Researcher: How does a nanobody grip a surface where acidic helices lie beside arginine-bearing loops? The target is a bacterial HicA family toxin from a type II toxin-antitoxin system.

Target sequence: MITRRELESWLLREGAIRVKRADGHKHFSLRGHHVVVLGHGPQMLSATSLSLVMKQLEQAGYSREQLRREWAGRGS

Starting nanobody: QVQLQESGGGLEQPGGSLRLSCATSGVISSLNVVGWYRQAPGKQRELVATFRSDGSTTYADFVEGRFTISRDNAKNTVYLQMNGLRPEDTAVYYCHAFRRGSSGYSGDDYWGQGTQVTVSS

Modeller: It has to suit both charges at once. The structures and effects described here are a model's predictions, plausible but unverified by experiment. Numbering is sequential along each chain, not by an antibody scheme.

Researcher: So if I introduce Thr58→Asn in CDR2 and Asp109→Glu in CDR3, does binding go down?

Modeller: No, it is predicted to hold about steady. Asn58 keeps threonine's contact with target Glu70 and adds a hydrogen bond to target Gln66, while either acid at 109 rests against target Arg31. The starting design stays.

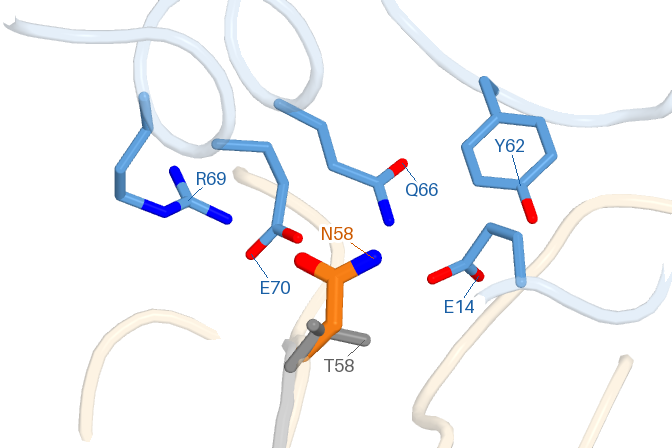
Thr58→Asn, with the old side chain gray, the new one orange and target residues, including Gln66 and Glu70, blue. Dashes in these pictures mark polar contacts in a single prediction; the discussion ignores those that don't recur across predictions.

Researcher: Does the CDR3 variant with Tyr105→Phe and Ser106→Arg bind more tightly than the start?

Modeller: No, less tightly in the model. Tyr105 lies against target Arg18 and Lys20, and Ser106 grazes target Ile17. The variant has no reliable placement, though added positive charge may be unwelcome near those basic residues.

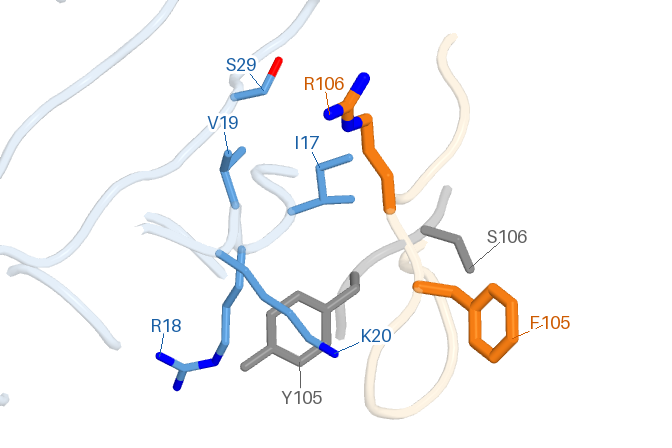
Tyr105→Phe and Ser106→Arg, overlaid on the earlier pose near target Ile17, Arg18 and Lys20.

Researcher: Suppose Tyr105→Asp were introduced. What would happen to binding?

Modeller: It is predicted to improve, giving a new best design so far. Aspartate only brushes target Ile17, Arg18 and Lys20, but its charge probably suits this basic patch. Binder Gly104 loses its backbone hydrogen bond with target Arg18, while framework Gln44 gains bonds to the backbone of target Glu58 and Gln59.

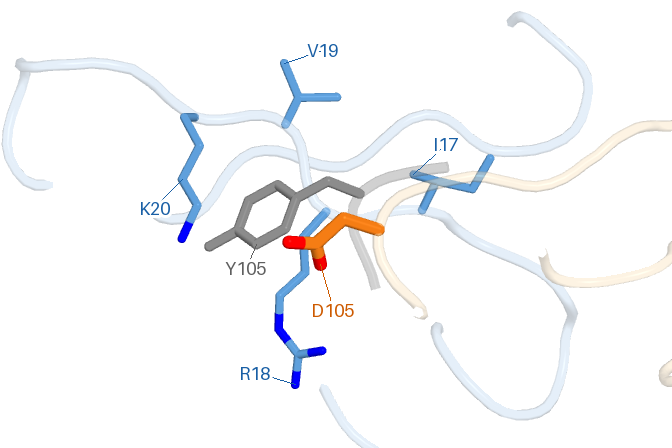
Tyr105→Asp beside target Ile17, Arg18 and Lys20.

Researcher: Keeping Asp105, if I add Asn32→Gln in CDR1, does binding go down?

Modeller: Yes, predicted binding drops sharply. Asn32 has no stable contact with the target, and the variant's position is uncertain, so the contacts don't explain this loss.

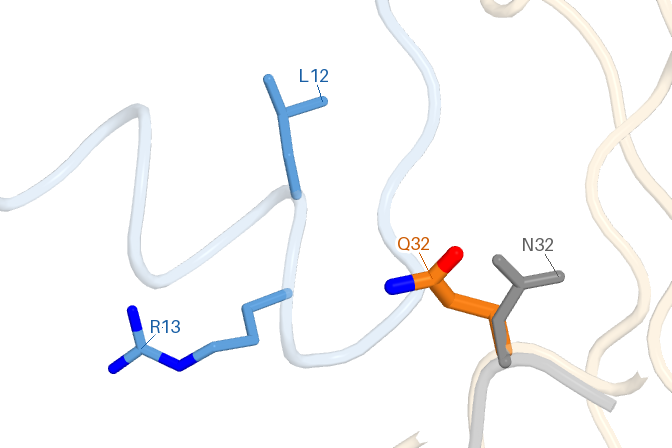
Asn32→Gln near target Leu12 and Arg13.

Researcher: Does the CDR3 variant with His96→Trp and Arg100→Ile bind more tightly than the best design so far?

Modeller: No, it is computed to bind far less tightly, with no dependable pose. His96 sits against target Arg31, and Arg100 hydrogen-bonds to the backbone of target Leu12 and Ala16. Isoleucine's side chain cannot make those bonds, and tryptophan adds bulk, so either swap could be responsible.

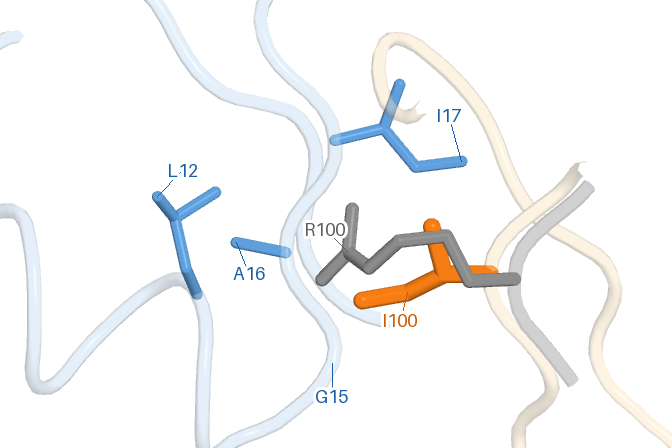
Arg100→Ile, overlaid on the earlier pose near target Leu12 and Ala16.

Researcher: Suppose Asp109→Gly were introduced. What would happen?

Modeller: Modelled binding would weaken greatly, and the pose becomes uncertain. Glycine removes the carboxylate lying against target Arg31 and may also loosen CDR3. Since glutamate is tolerated in the first round, an acid seems useful here.

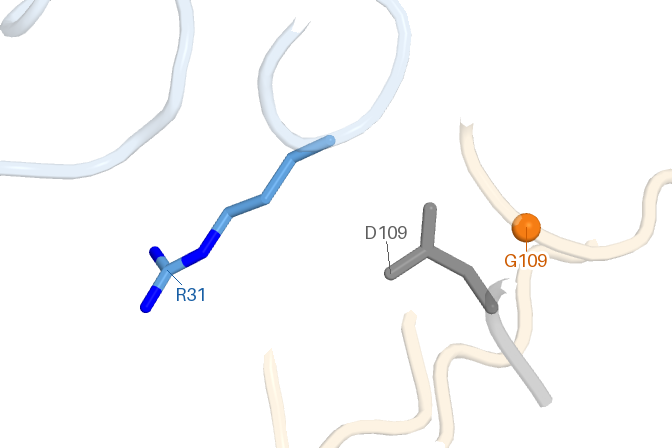
Asp109→Gly beside target Arg31.

Researcher: If I introduce Thr57→Ala and Thr58→Ile in CDR2, does binding go down?

Modeller: Yes, steeply, according to the prediction. Thr57 makes no lasting contact, while Thr58 skims target Glu14, Gln66 and Glu70. Isoleucine may suit these polar neighbours poorly, but the variant cannot be placed reliably and neither swap is isolated.

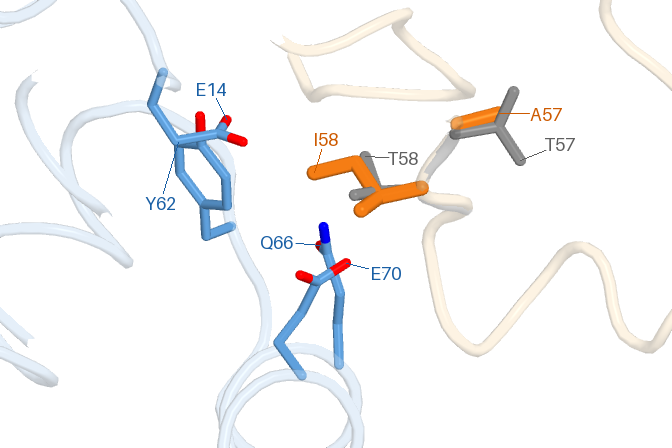
Thr57→Ala and Thr58→Ile, overlaid on the earlier pose near target Glu14, Gln66 and Glu70.

Researcher: Does pairing Arg52→Gly in CDR2 with Gly107→Lys in CDR3 give tighter binding?

Modeller: No, far weaker binding is expected, with no settled arrangement. Arg52 forms salt bridges with target Glu14 and Glu70, which glycine cannot do. Gly107 lightly touches target Ile17, so a long, charged side chain there could also contribute.

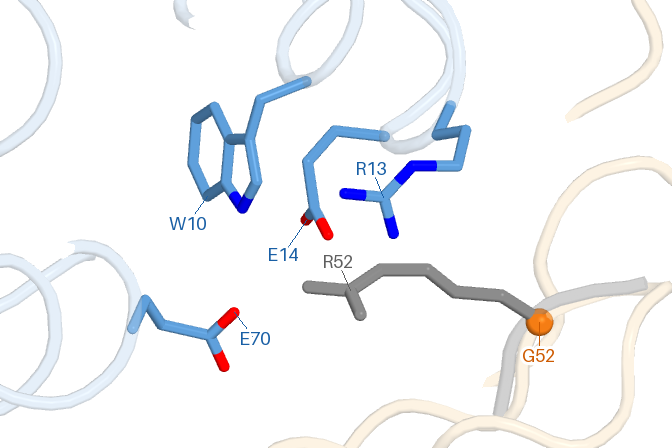
Arg52→Gly, overlaid on the earlier pose near target Glu14 and Glu70.

Researcher: Suppose Thr50→Arg in CDR2 came with His96→Glu. What would happen?

Modeller: Predicted binding would fall a long way. Thr50 just reaches target Glu14 and His96 meets target Arg31, so both new charges look complementary. Yet no convincing pose emerges, perhaps because the new side chains fit the space poorly.

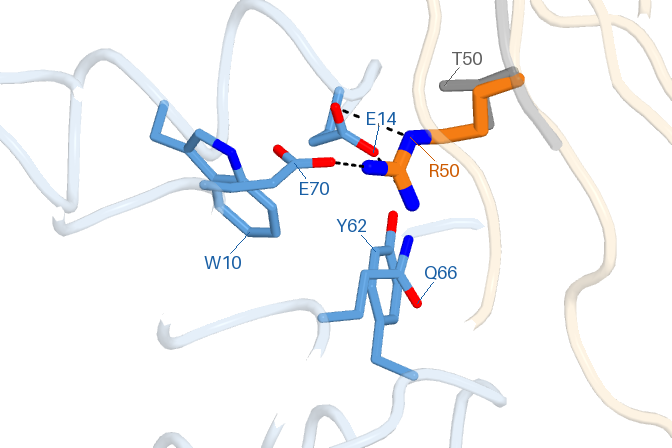
Thr50→Arg near target Trp10, Glu14 and Tyr62.

Researcher: If I introduce Arg52→Asn alone, does binding go down?

Modeller: Yes, it drops heavily in the model, leaving the placement unclear. Short, neutral asparagine cannot replace the salt bridges to target Glu14 and Glu70. This round isolates Arg52 and suggests that it anchors the interface.

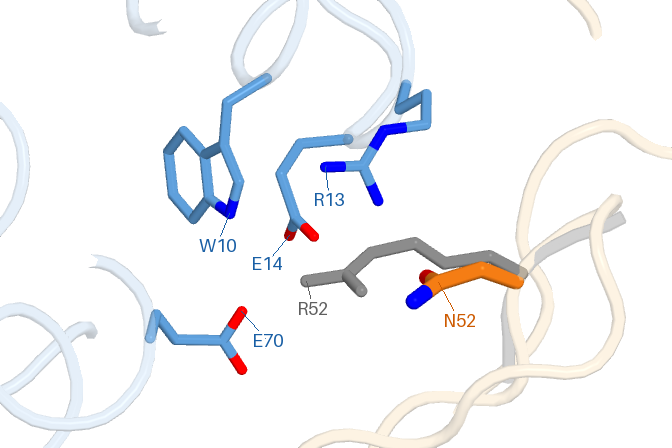
Arg52→Asn, overlaid on the earlier pose near target Glu14 and Glu70.

Researcher: Does the CDR3 variant with Phe98→Arg and Arg100→Asn bind more tightly?

Modeller: No, much less tightly by prediction, and without a trustworthy pose. Phe98 covers target Gly15 and Ile17, a patch that probably prefers a ring to a charge. Asn100 may also be too short to reach the target backbone that Arg100 holds.

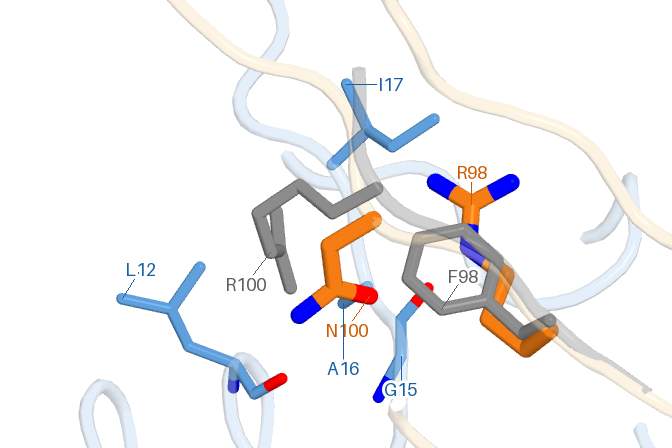
Phe98→Arg and Arg100→Asn, overlaid on the earlier pose near target Leu12, Gly15, Ala16 and Ile17.

Researcher: Suppose Arg52→Lys and Asp105→His were introduced. What then?

Modeller: Computed binding would weaken severely, with the pose unresolved. Lysine keeps the charge but lacks arginine's broad guanidinium group, which may be needed to span target Glu14 and Glu70. However, histidine also removes the negative charge near target Arg18, so lysine cannot take sole blame.

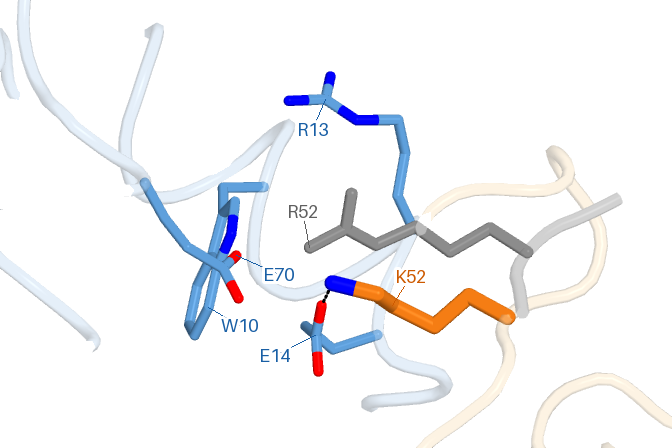
Arg52→Lys near target Glu14 and Glu70.

Researcher: If I introduce Phe98→Asn and Asp109→Trp, does binding go down?

Modeller: Yes, a large drop is predicted. The binder gives up both its ring against target Gly15 and Ile17 and its acid against target Arg31. Either loss could matter, and where the replacements would sit is uncertain.

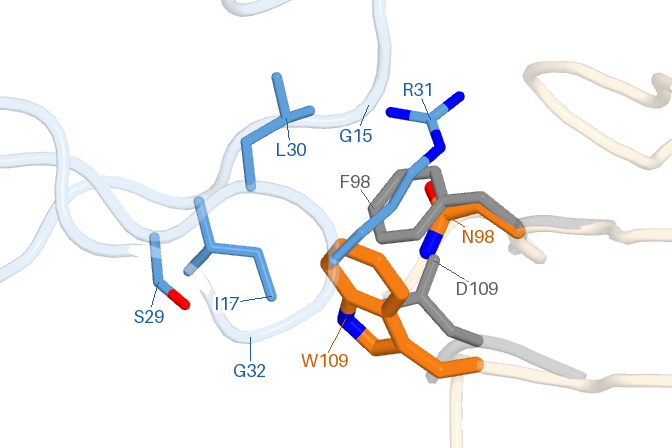
Phe98→Asn and Asp109→Trp, overlaid on the earlier pose near target Gly15, Ile17 and Arg31.

Researcher: Does Asn32→Gln together with Thr58→Ser bind more tightly than the best design so far?

Modeller: Yes, more tightly in the model, and both swaps carry forward. Gln32 hydrogen-bonds to the backbone of target Leu12, where asparagine has no steady contact. Ser58 turns threonine's glancing contact with target Glu70 into a hydrogen bond, and binder Asp105 gains a salt bridge with target Arg18. Gln32 alone fares very badly, so serine makes the difference here, though its effect without Gln32 is unknown.

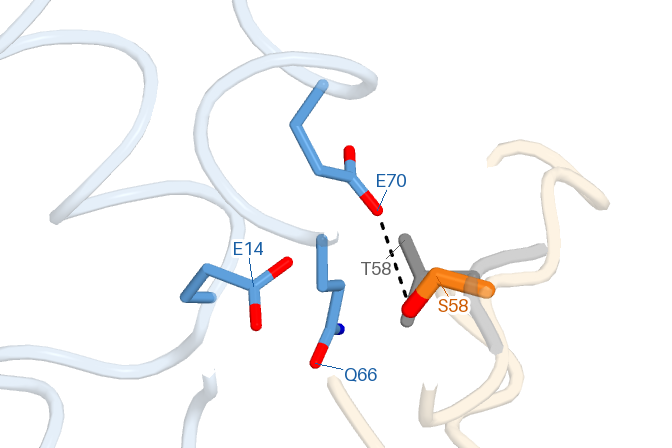
Thr58→Ser beside target Glu14, Gln66 and Glu70.

Researcher: Suppose His96→Trp alone were added to that design. What would happen?

Modeller: Binding is expected to weaken greatly. Tryptophan still lies against target Arg31, but framework Asp61 loses its hydrogen bond to the backbone of target Gln66, while framework Tyr37 gains one to that of target Ala60. The larger ring may be shifting how the binder sits.

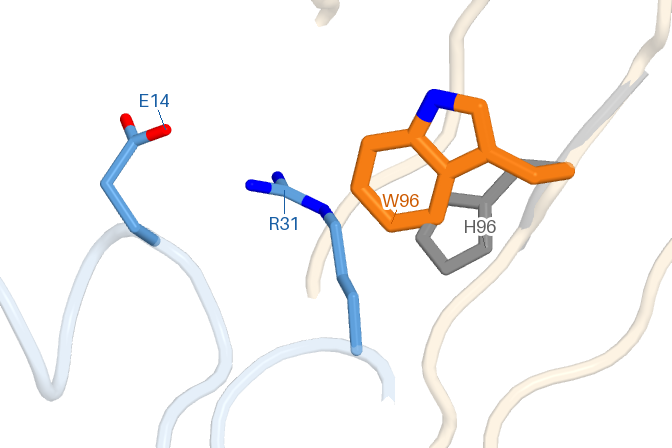
His96→Trp near target Glu14 and Arg31.

Researcher: If I instead introduce Asp54→Tyr in CDR2 and Ser103→Asp in CDR3, does binding go down?

Modeller: No, predicted binding goes up, and both swaps are kept. Asp54 grazes target Arg13, whereas Tyr54 and either residue at 103 make no consistent contact. Binder Ser58 gains a hydrogen bond to target Gln66, but binder Gln32 loses its bond to target Leu12, and binder Tyr37 loses its packing against target Arg31. These contacts don't clearly explain the gain, and neither swap can be singled out.

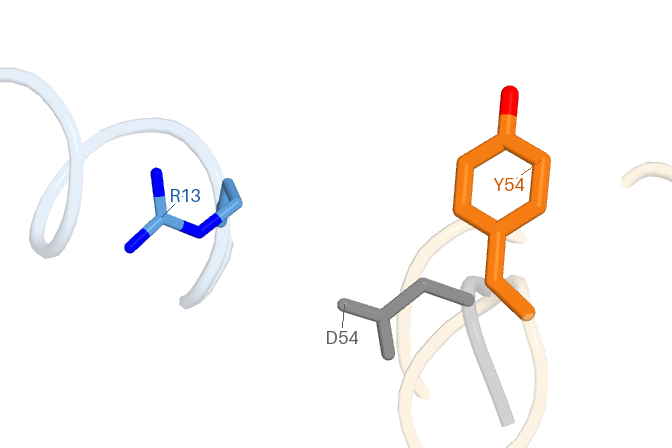
Asp54→Tyr near target Arg13.

Researcher: Which design comes out best overall?

Modeller: The one carrying Asn32→Gln, Asp54→Tyr, Thr58→Ser, Ser103→Asp and Tyr105→Asp. It is predicted to bind far better than the start, with moderate confidence in its modelled interface.

Final sequence: QVQLQESGGGLEQPGGSLRLSCATSGVISSLQVVGWYRQAPGKQRELVATFRSYGSTSYADFVEGRFTISRDNAKNTVYLQMNGLRPEDTAVYYCHAFRRGSDGDSGDDYWGQGTQVTVSS

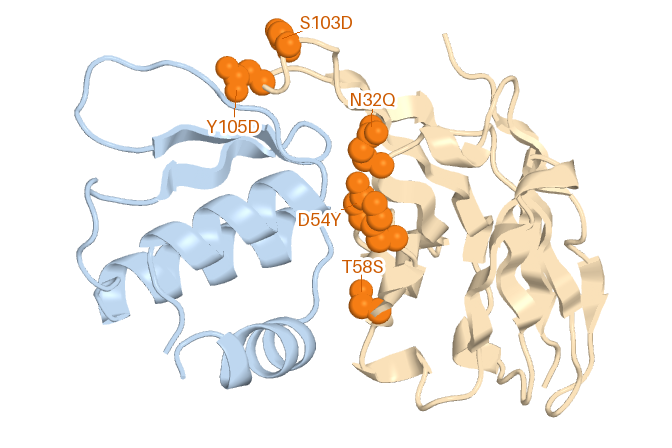
The whole final complex, with the target pale blue, the binder pale orange and side chains that differ from the start as orange spheres.

Researcher: What does this target want from a binder?

Modeller: The predictions favor charges matched patch by patch. Toward the helices, they favor Arg52 bridging target Glu14 and Glu70, and a small hydroxyl side chain at 58 for target Gln66 and Glu70. Toward the loops, they favor acids at 105 and 109, facing target Arg18 and Arg31 respectively, with compact His96 also beside Arg31.

They also favor keeping Phe98 over target Gly15 and Ile17, and Arg100 on the target backbone, although that evidence comes only from paired swaps. The framework takes part too, through contacts that no swap tests: Tyr37 with target Arg31, Gln44 with target Gln59, Leu47 with target Gly61 and Tyr62, and Asp61 with target Arg69.

The predictions argue against replacing Arg52, putting tryptophan at 96 or stripping the acid from 109. More tentatively, they discourage a hydrophobic residue at 58 and extra positive charge at 106 or 107.